Computed mutations in a minibinder against the endoribonuclease YbeY

The target was the endoribonuclease YbeY from an Anaerolineae bacterium, and the binder was a minibinder of 63 residues.

Target sequence, possibly one domain of the protein: MRETKGSEGIEARPPRINVQVAPRFQGAVDEEALRRAAAAALSHEGVEAVAELSVMVTDDETIRELNRHFRGVDAPTDVLAFGTGDEGAFVFAPEELPYLGDVVISYPRARSQAEEMGHSVEDELNLLVVHGVLHLLGYDDQEEAEARRMREKEEAILRLL

Starting binder, the first template: SMGLLKALNIVQNAPFEEAEAVLRAGREYLEANKDSTEDPRGYEAHKSSYEFLLETYEKRRRQ

Every structure and every effect on binding described here was computed, and none was measured.

The first mutant carried two mutations, tryptophan in place of Leu4 and tryptophan in place of Ser48. In the template, Leu4 on the binder's first helix lay against the target's Phe70 and Gly88, while Ser48 on the third helix hydrogen-bonded to the target's His69 through both its backbone and its side chain. The double mutation is expected to reduce affinity. The modelled binder shifted on the target. Trp4 rested on Leu66 and Phe70, and Trp48 covered Leu66 and His69 but lost both hydrogen bonds, while binder Leu8 came away from Met56 and Leu66. The bulk of the two indoles probably forced the shift, although their separate shares cannot be told apart. The template was kept.

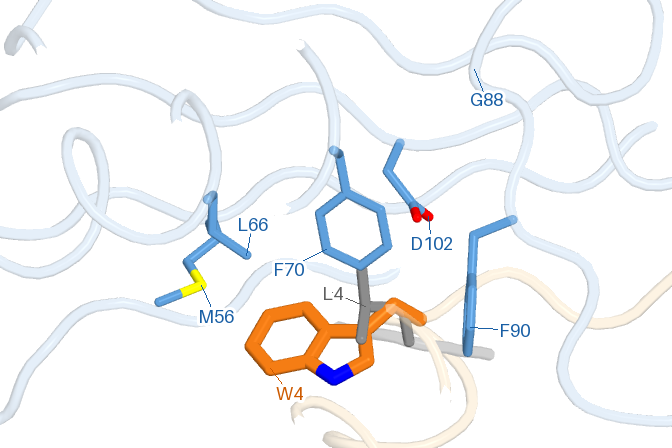
Tryptophan in place of the binder's Leu4 (old side chain gray, new one orange), with target residues Met56, Leu66, Phe70, Gly88, Phe90 and Asp102 in blue. Only one of the repeated predictions is pictured each time, with dashes for its possible hydrogen bonds; some don't hold up in repeat predictions, and the text doesn't count them.

The second mutant had threonine in place of Arg41, a residue on the third helix that made no lasting contact with the target. Affinity is expected to be essentially unchanged by this mutation. Thr41 made no lasting contact either, so the interface probably had nothing to lose or gain here. The template remained as before.

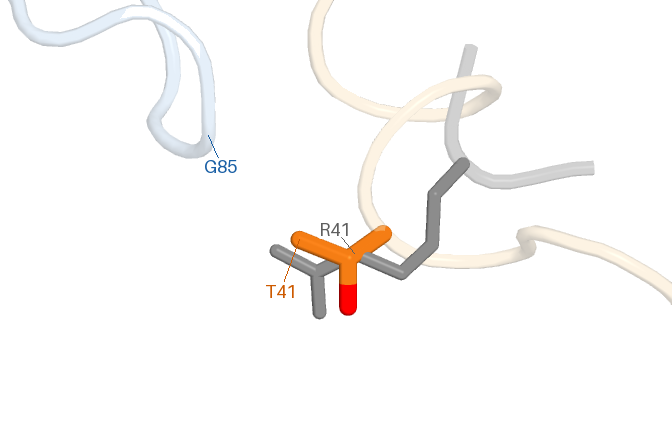
Threonine in place of the binder's Arg41, with target residue Gly85.

Leucine in place of Met2 was then combined with alanine in place of Ser49. Met2, in the loop before the first helix, lay on the target's Phe92. Ser49, on the third helix, touched Phe90 and used its side chain to hydrogen-bond to the backbone of Gly88 and Ala89. Together the mutations are expected to reduce affinity. Leu2 only grazed Phe90, Val91 and Phe92, and Ala49 still touched Gly88 and Phe90. Elsewhere, binder Gln12 lost its hydrogen bond to Thr62 and Glu55 its salt bridge with Arg68. Alanine has no hydroxyl group with which to replace the serine's hydrogen bonds, which may account for part of the loss, but the pair was not separated. The template was not replaced.

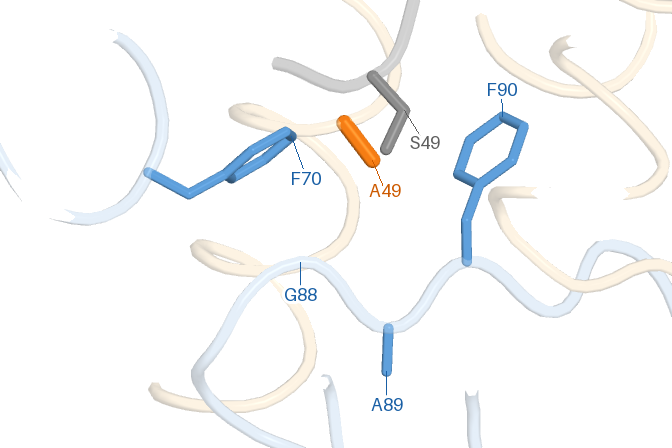
Alanine in place of the binder's Ser49, with target residues Phe70, Gly88, Ala89 and Phe90.

The next mutant had valine in place of Met2 and glutamate in place of Leu5. Met2 contacted Phe92, as before. Leu5, on the first helix, sat against the target's Ser54, Met56, Asp102 and Val104, and its backbone hydrogen-bonded to Gln20. This combination is expected to reduce affinity greatly. The model gave no dependable placement for the binder, so the new contacts cannot be described. A charged side chain was probably a poor substitute for leucine beside Met56 and Val104, though the contribution of Val2 is unknown. The template stood.

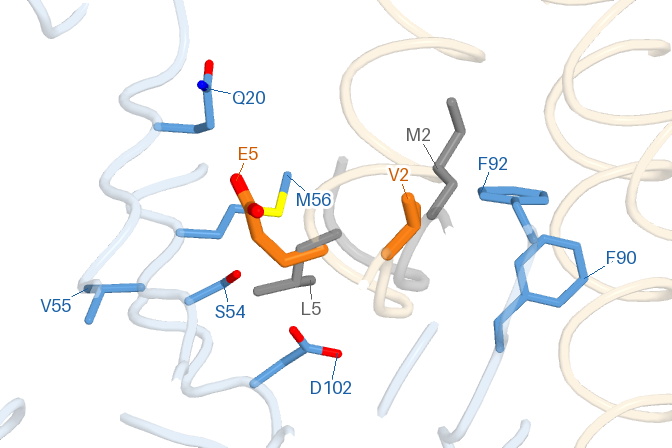
Glutamate in place of the binder's Leu5 and valine in place of Met2, with target residues Gln20, Ser54, Val55, Met56, Phe90, Phe92 and Asp102.

Position 5 was mutated again, with arginine in place of Leu5 and a second arginine in place of Glu55. The leucine had the surroundings just described, and Glu55, on the third helix, formed a salt bridge with the target's Arg68. A large reduction in affinity is expected from the pair. Again the predicted complex was too uncertain for its contacts to be read. The long, charged Arg5 may have fitted badly where leucine had been, but the exchange of charge at position 55 could also have contributed. Neither mutation was carried forward.

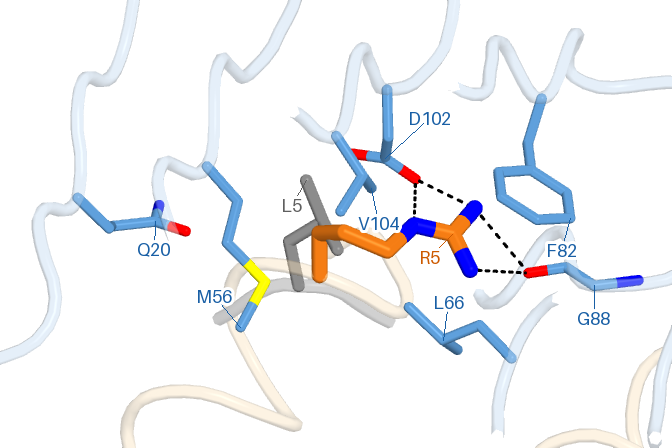
Arginine in place of the binder's Leu5, with target residues Gln20, Met56, Leu66, Phe82, Gly88, Asp102 and Val104.

Valine in place of Gly3 and tyrosine in place of Ser49 made up the following mutant. Gly3, in the first loop, made only slight contact with Phe90, whereas Ser49 touched Phe90 and hydrogen-bonded to the backbone of Gly88 and Ala89. The two mutations are expected to reduce affinity greatly, and the modelling did not settle on a trustworthy arrangement. Tyrosine is much larger than serine and may have been too bulky for this contact, but the data do not separate it from Val3. The template was retained.

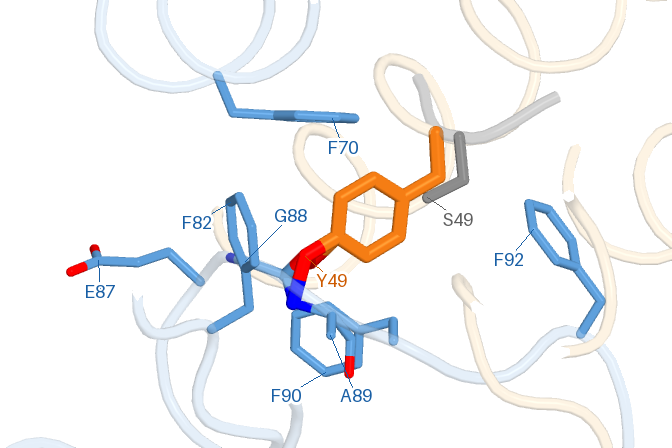
Tyrosine in place of the binder's Ser49, with target residues Phe70, Phe82, Glu87, Gly88, Ala89, Phe90 and Phe92.

Another mutant paired leucine in place of Met2 with glutamine in place of Lys6. Met2 lay on Phe92, and Lys6, on the first helix, made only slight contact with the target's Gln20. This pair is expected to enhance affinity. Leu2 kept the contact with Phe92, and Gln6 reached lightly toward Asn18, Gln20 and Ser54. Binder His46 also gained contact with Val91, while the backbone hydrogen bond from Leu5 to Gln20 was lost. An uncharged polar side chain probably suits the polar residues around position 6, although the gain belongs to the pair as tested. Both mutations were carried forward, and this mutant became the template.

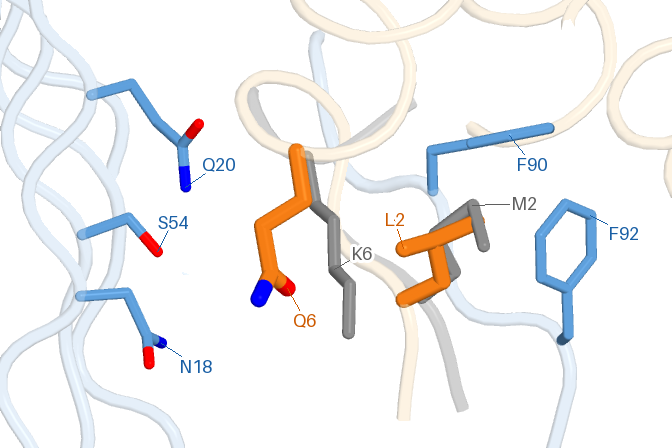
Leucine in place of the binder's Met2 and glutamine in place of Lys6, with target residues Asn18, Gln20, Ser54, Phe90 and Phe92.

On the new template, tryptophan was placed at Ser48 alone. The serine still hydrogen-bonded to His69 with its backbone and its side chain. The mutation is expected to reduce affinity greatly, and no reliable bound arrangement was predicted. Tryptophan is far larger than serine and lacks its hydroxyl group, so it probably could not take over the same place beside His69. Here the effect can be assigned to position 48, since nothing else was changed. The template was unaltered.

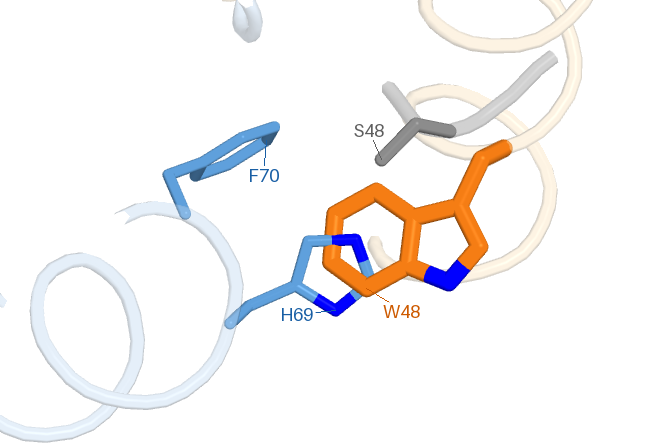
Tryptophan in place of the binder's Ser48, laid onto the earlier design's pose, with target residues His69 and Phe70.

The next pair was leucine in place of Gln12 and arginine in place of Glu55. Gln12, on the first helix, hydrogen-bonded to the target's Thr62, and Glu55 formed its salt bridge with Arg68. Despite the loss of both interactions, the mutant is expected to enhance affinity. Leu12 only brushed Thr62, and Arg55 came close to Arg68, a residue of like charge. Elsewhere, Gln6 settled against Asn18, and binder Lys59 gained a salt bridge with Glu61 while moving away from Arg68. The better placement of Lys59 may have outweighed what was lost, but the contacts do not fully explain the result or divide it between the mutations. Both were carried into the template.

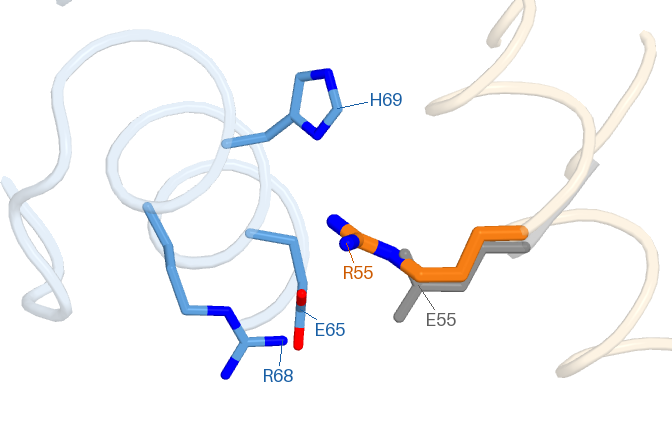
Arginine in place of the binder's Glu55, with target residues Glu65, Arg68 and His69.

Position 12 was then changed once more, to tyrosine in place of Leu12, which had been making slight contact with Thr62. This single mutation is expected to reduce affinity greatly. Tyr12 found no lasting partner, and the disturbance spread along the first helix: Leu8 lost Met56 and Leu66, and Asn13 lost Pro23, although the backbone of Leu4 gained a hydrogen bond to Asp102. The larger aromatic side chain probably kept the helix from resting as it had. The template still held Leu12.

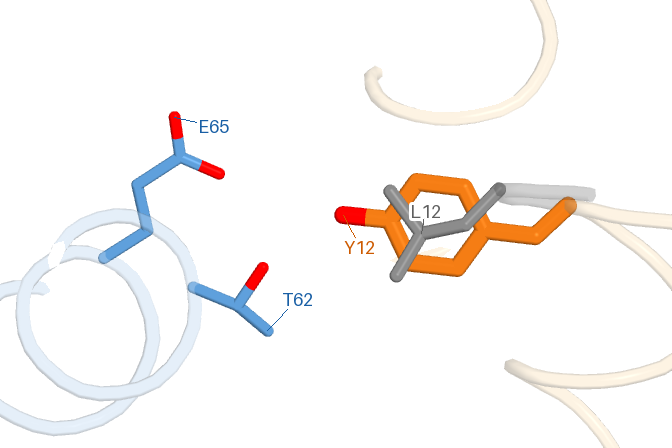
Tyrosine in place of the binder's Leu12, with target residues Thr62 and Glu65.

Arginine in place of Ser49 followed. In the current template, Ser49 rested against Phe90. The mutation is expected to reduce affinity. Arg49 lay on Phe92 instead, and on the first helix Gln6 lost its contact with Asn18 and Asn9 its hydrogen bond to Gln20. A long, charged side chain was probably too large for the place that serine had filled. The template was kept.

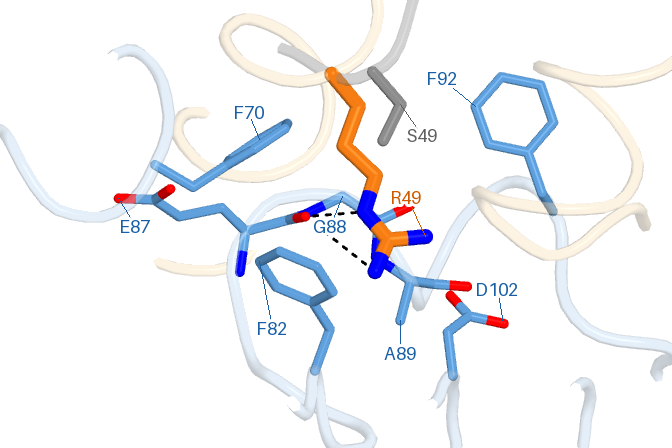
Arginine in place of the binder's Ser49, with target residues Phe70, Phe82, Glu87, Gly88, Ala89, Phe92 and Asp102.

The loop was revisited with alanine in place of Leu2, the residue lying on Phe92. Affinity is expected to stay about the same. Ala2 touched Glu95 rather than Phe92, but Gln6, Ala7 and Ile10 of the binder all came into contact with Phe92, while Asn9 lost its hydrogen bond to Gln20. These neighbours probably made up for the smaller side chain. With no predicted gain, Leu2 was retained.

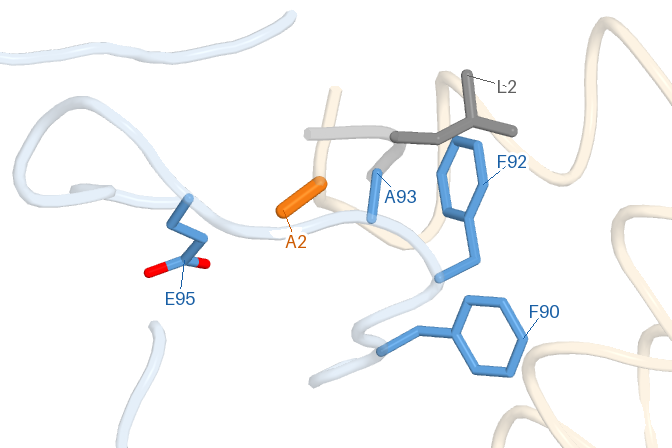
Alanine in place of the binder's Leu2, with target residues Phe90, Phe92, Ala93 and Glu95.

Tyrosine in place of Leu5 was tested by itself. Leu5 was in contact with Ser54, Val55, Met56, Asp102 and Val104. A large reduction in affinity is expected, and the predicted complex was too poorly defined to show where the tyrosine went. The aromatic ring was probably too big for the space beside these residues. The template kept its leucine.

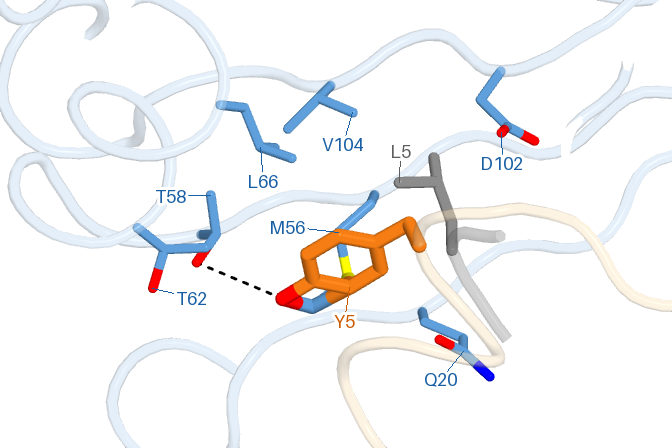
Tyrosine in place of the binder's Leu5, with target residues Gln20, Met56, Thr58, Thr62, Leu66, Asp102 and Val104.

At the start of the chain, alanine was put in place of Ser1, which made only passing contact with Val91, Ala93 and Glu95. The mutation is expected to have no appreciable effect on affinity. Ala1 had no lasting contact, and since the serine had contributed little in this template, little was probably lost. The template did not change.

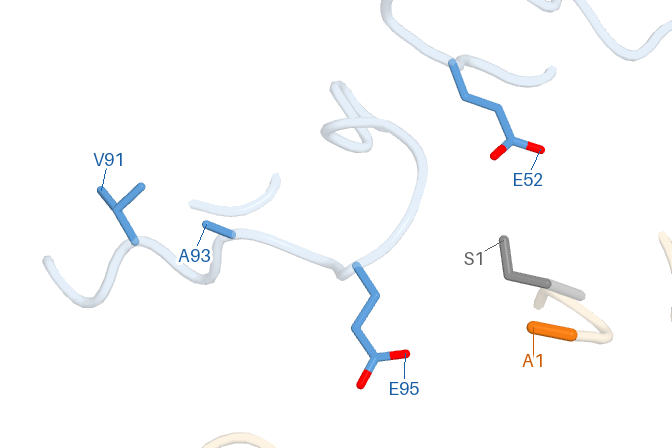
Alanine in place of the binder's Ser1, with target residues Glu52, Val91, Ala93 and Glu95.

A further mutant combined valine in place of Leu2 with phenylalanine in place of Lys59. Leu2 contacted Phe92, and Lys59, on the third helix, formed salt bridges with the target's Glu61 and Glu65. The combination is expected to reduce affinity greatly. Val2 still lay on Phe92 and formed a backbone-to-backbone hydrogen bond with it, but Phe59 made no lasting contact, and Gln6 lost Asn18. The likelier cause is the loss of the lysine's positive charge, since contact at position 2 survived, but the mutations were not tested apart. Neither was adopted.

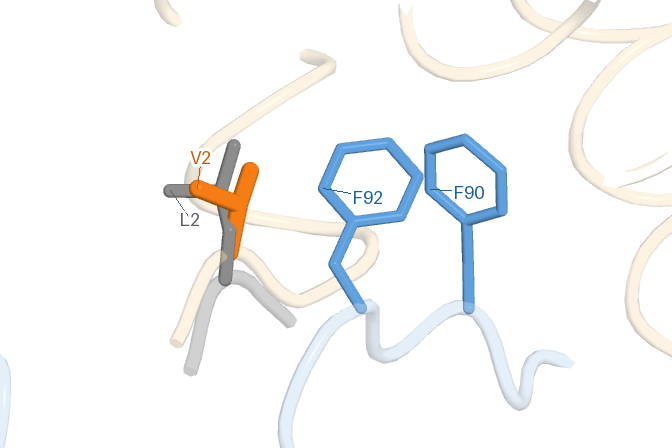
Valine in place of the binder's Leu2, with target residues Phe90 and Phe92.

Lys59 was also replaced by glutamate, together with glutamate in place of Asn13. Asn13, on the first helix, touched Pro23, and Lys59 held its two salt bridges. This mutant is expected to reduce affinity. Glu13 kept the contact with Pro23, whereas Glu59 made none that lasted. A negative charge near Glu61 and Glu65 would be expected to repel them, which may explain the loss, though Glu13 cannot be excluded. The template stayed in place.

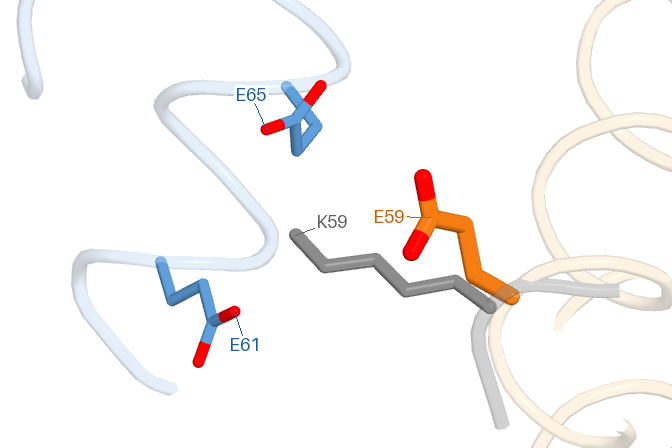
Glutamate in place of the binder's Lys59, with target residues Glu61 and Glu65.

Alanine in place of Ser49 was next examined alone, the serine being in contact with Phe90. Little or no change in affinity is expected. Ala49 kept the contact with Phe90, although Gln6 lost Asn18. The similar small size of the two residues probably explains the tolerance. Ser49 remained in the template.

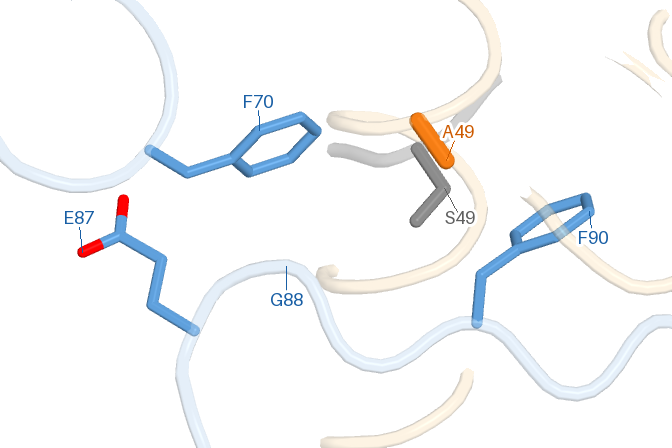
Alanine in place of the binder's Ser49, with target residues Phe70, Glu87, Gly88 and Phe90.

Alanine was also placed at Leu5, which lay against Ser54, Val55, Met56, Asp102 and Val104. This mutation is expected to enhance affinity. Ala5 gave up most of those contacts but touched Asp102 and hydrogen-bonded to it through its backbone. Next to it, Leu4 gained Phe82 and its own backbone hydrogen bond to Asp102, and Gln6 gained Gln20. The smaller side chain may have let this stretch of the helix settle better on the target. The mutation was carried forward.

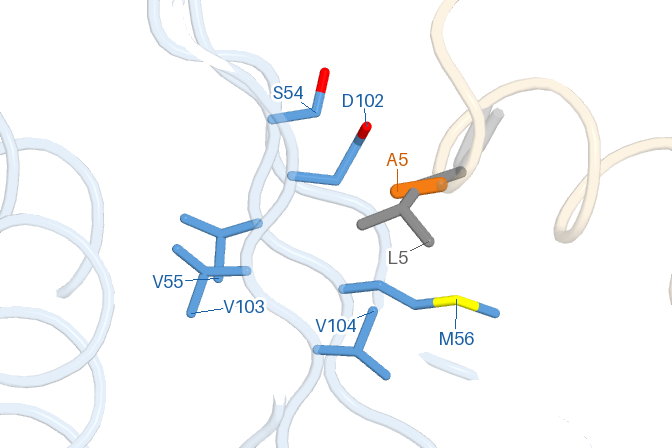
Alanine in place of the binder's Leu5, with target residues Ser54, Val55, Met56, Asp102, Val103 and Val104.

This mutant was the best design overall, with Leu2, Ala5, Gln6, Leu12 and Arg55 as its differences from the start. It is expected to bind much more strongly than the starting binder.

Final binder: SLGLAQALNIVLNAPFEEAEAVLRAGREYLEANKDSTEDPRGYEAHKSSYEFLLRTYEKRRRQ

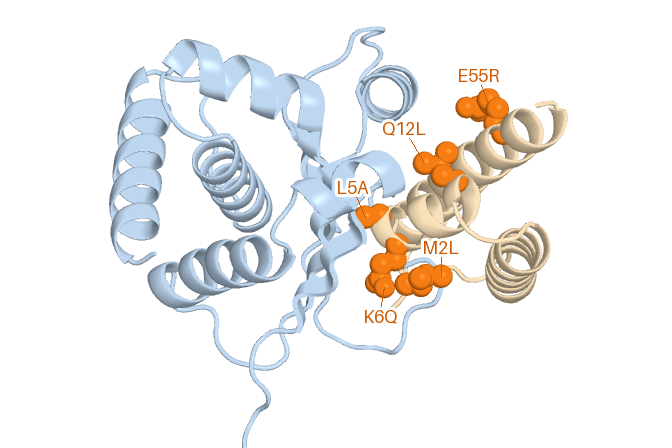
The whole final complex, with the target in pale blue, the binder in pale orange and the side chains that differ from the start as orange spheres.

In the final model, the first helix and the loop before it carried one side of the interface. The predictions favor a modest hydrophobic residue at position 2, near Phe92, where leucine and alanine were about equal. Leu4 lay on Phe70 and Phe82, and Leu8 on Met56 and Leu66. Position 5 favored small alanine over leucine. Tyrosine there is expected to be very harmful, and glutamate and arginine also did badly, though each came with a second mutation. Polar residues suited the neighbouring strands, with Gln6 beside Asn18 and Gln20, and Asn9 hydrogen-bonded to Gln20. Leucine was acceptable at position 12, but tyrosine was not.

On the third helix, Phe52 covered Glu65, Leu66, His69 and Phe70, while His46 and Leu53 met Phe90. These residues were never varied, so their importance is inferred from contacts alone. Ser48 is best kept for its hydrogen bonds to His69, and tryptophan avoided. Position 49 favors a small residue, serine or alanine, over arginine, and probably over tyrosine. Lysine at position 59 suits the acidic Glu61 and Glu65, and the predictions disfavored the mutants that replaced it with phenylalanine or glutamate, although both carried other mutations. Arg55 remains ambiguous, since it appeared in one favorable pair and one unfavorable pair. Overall, the predictions favor small residues where the helices lie close to the target, hydrophobic ones against its phenylalanines, and positive charge opposite its glutamates.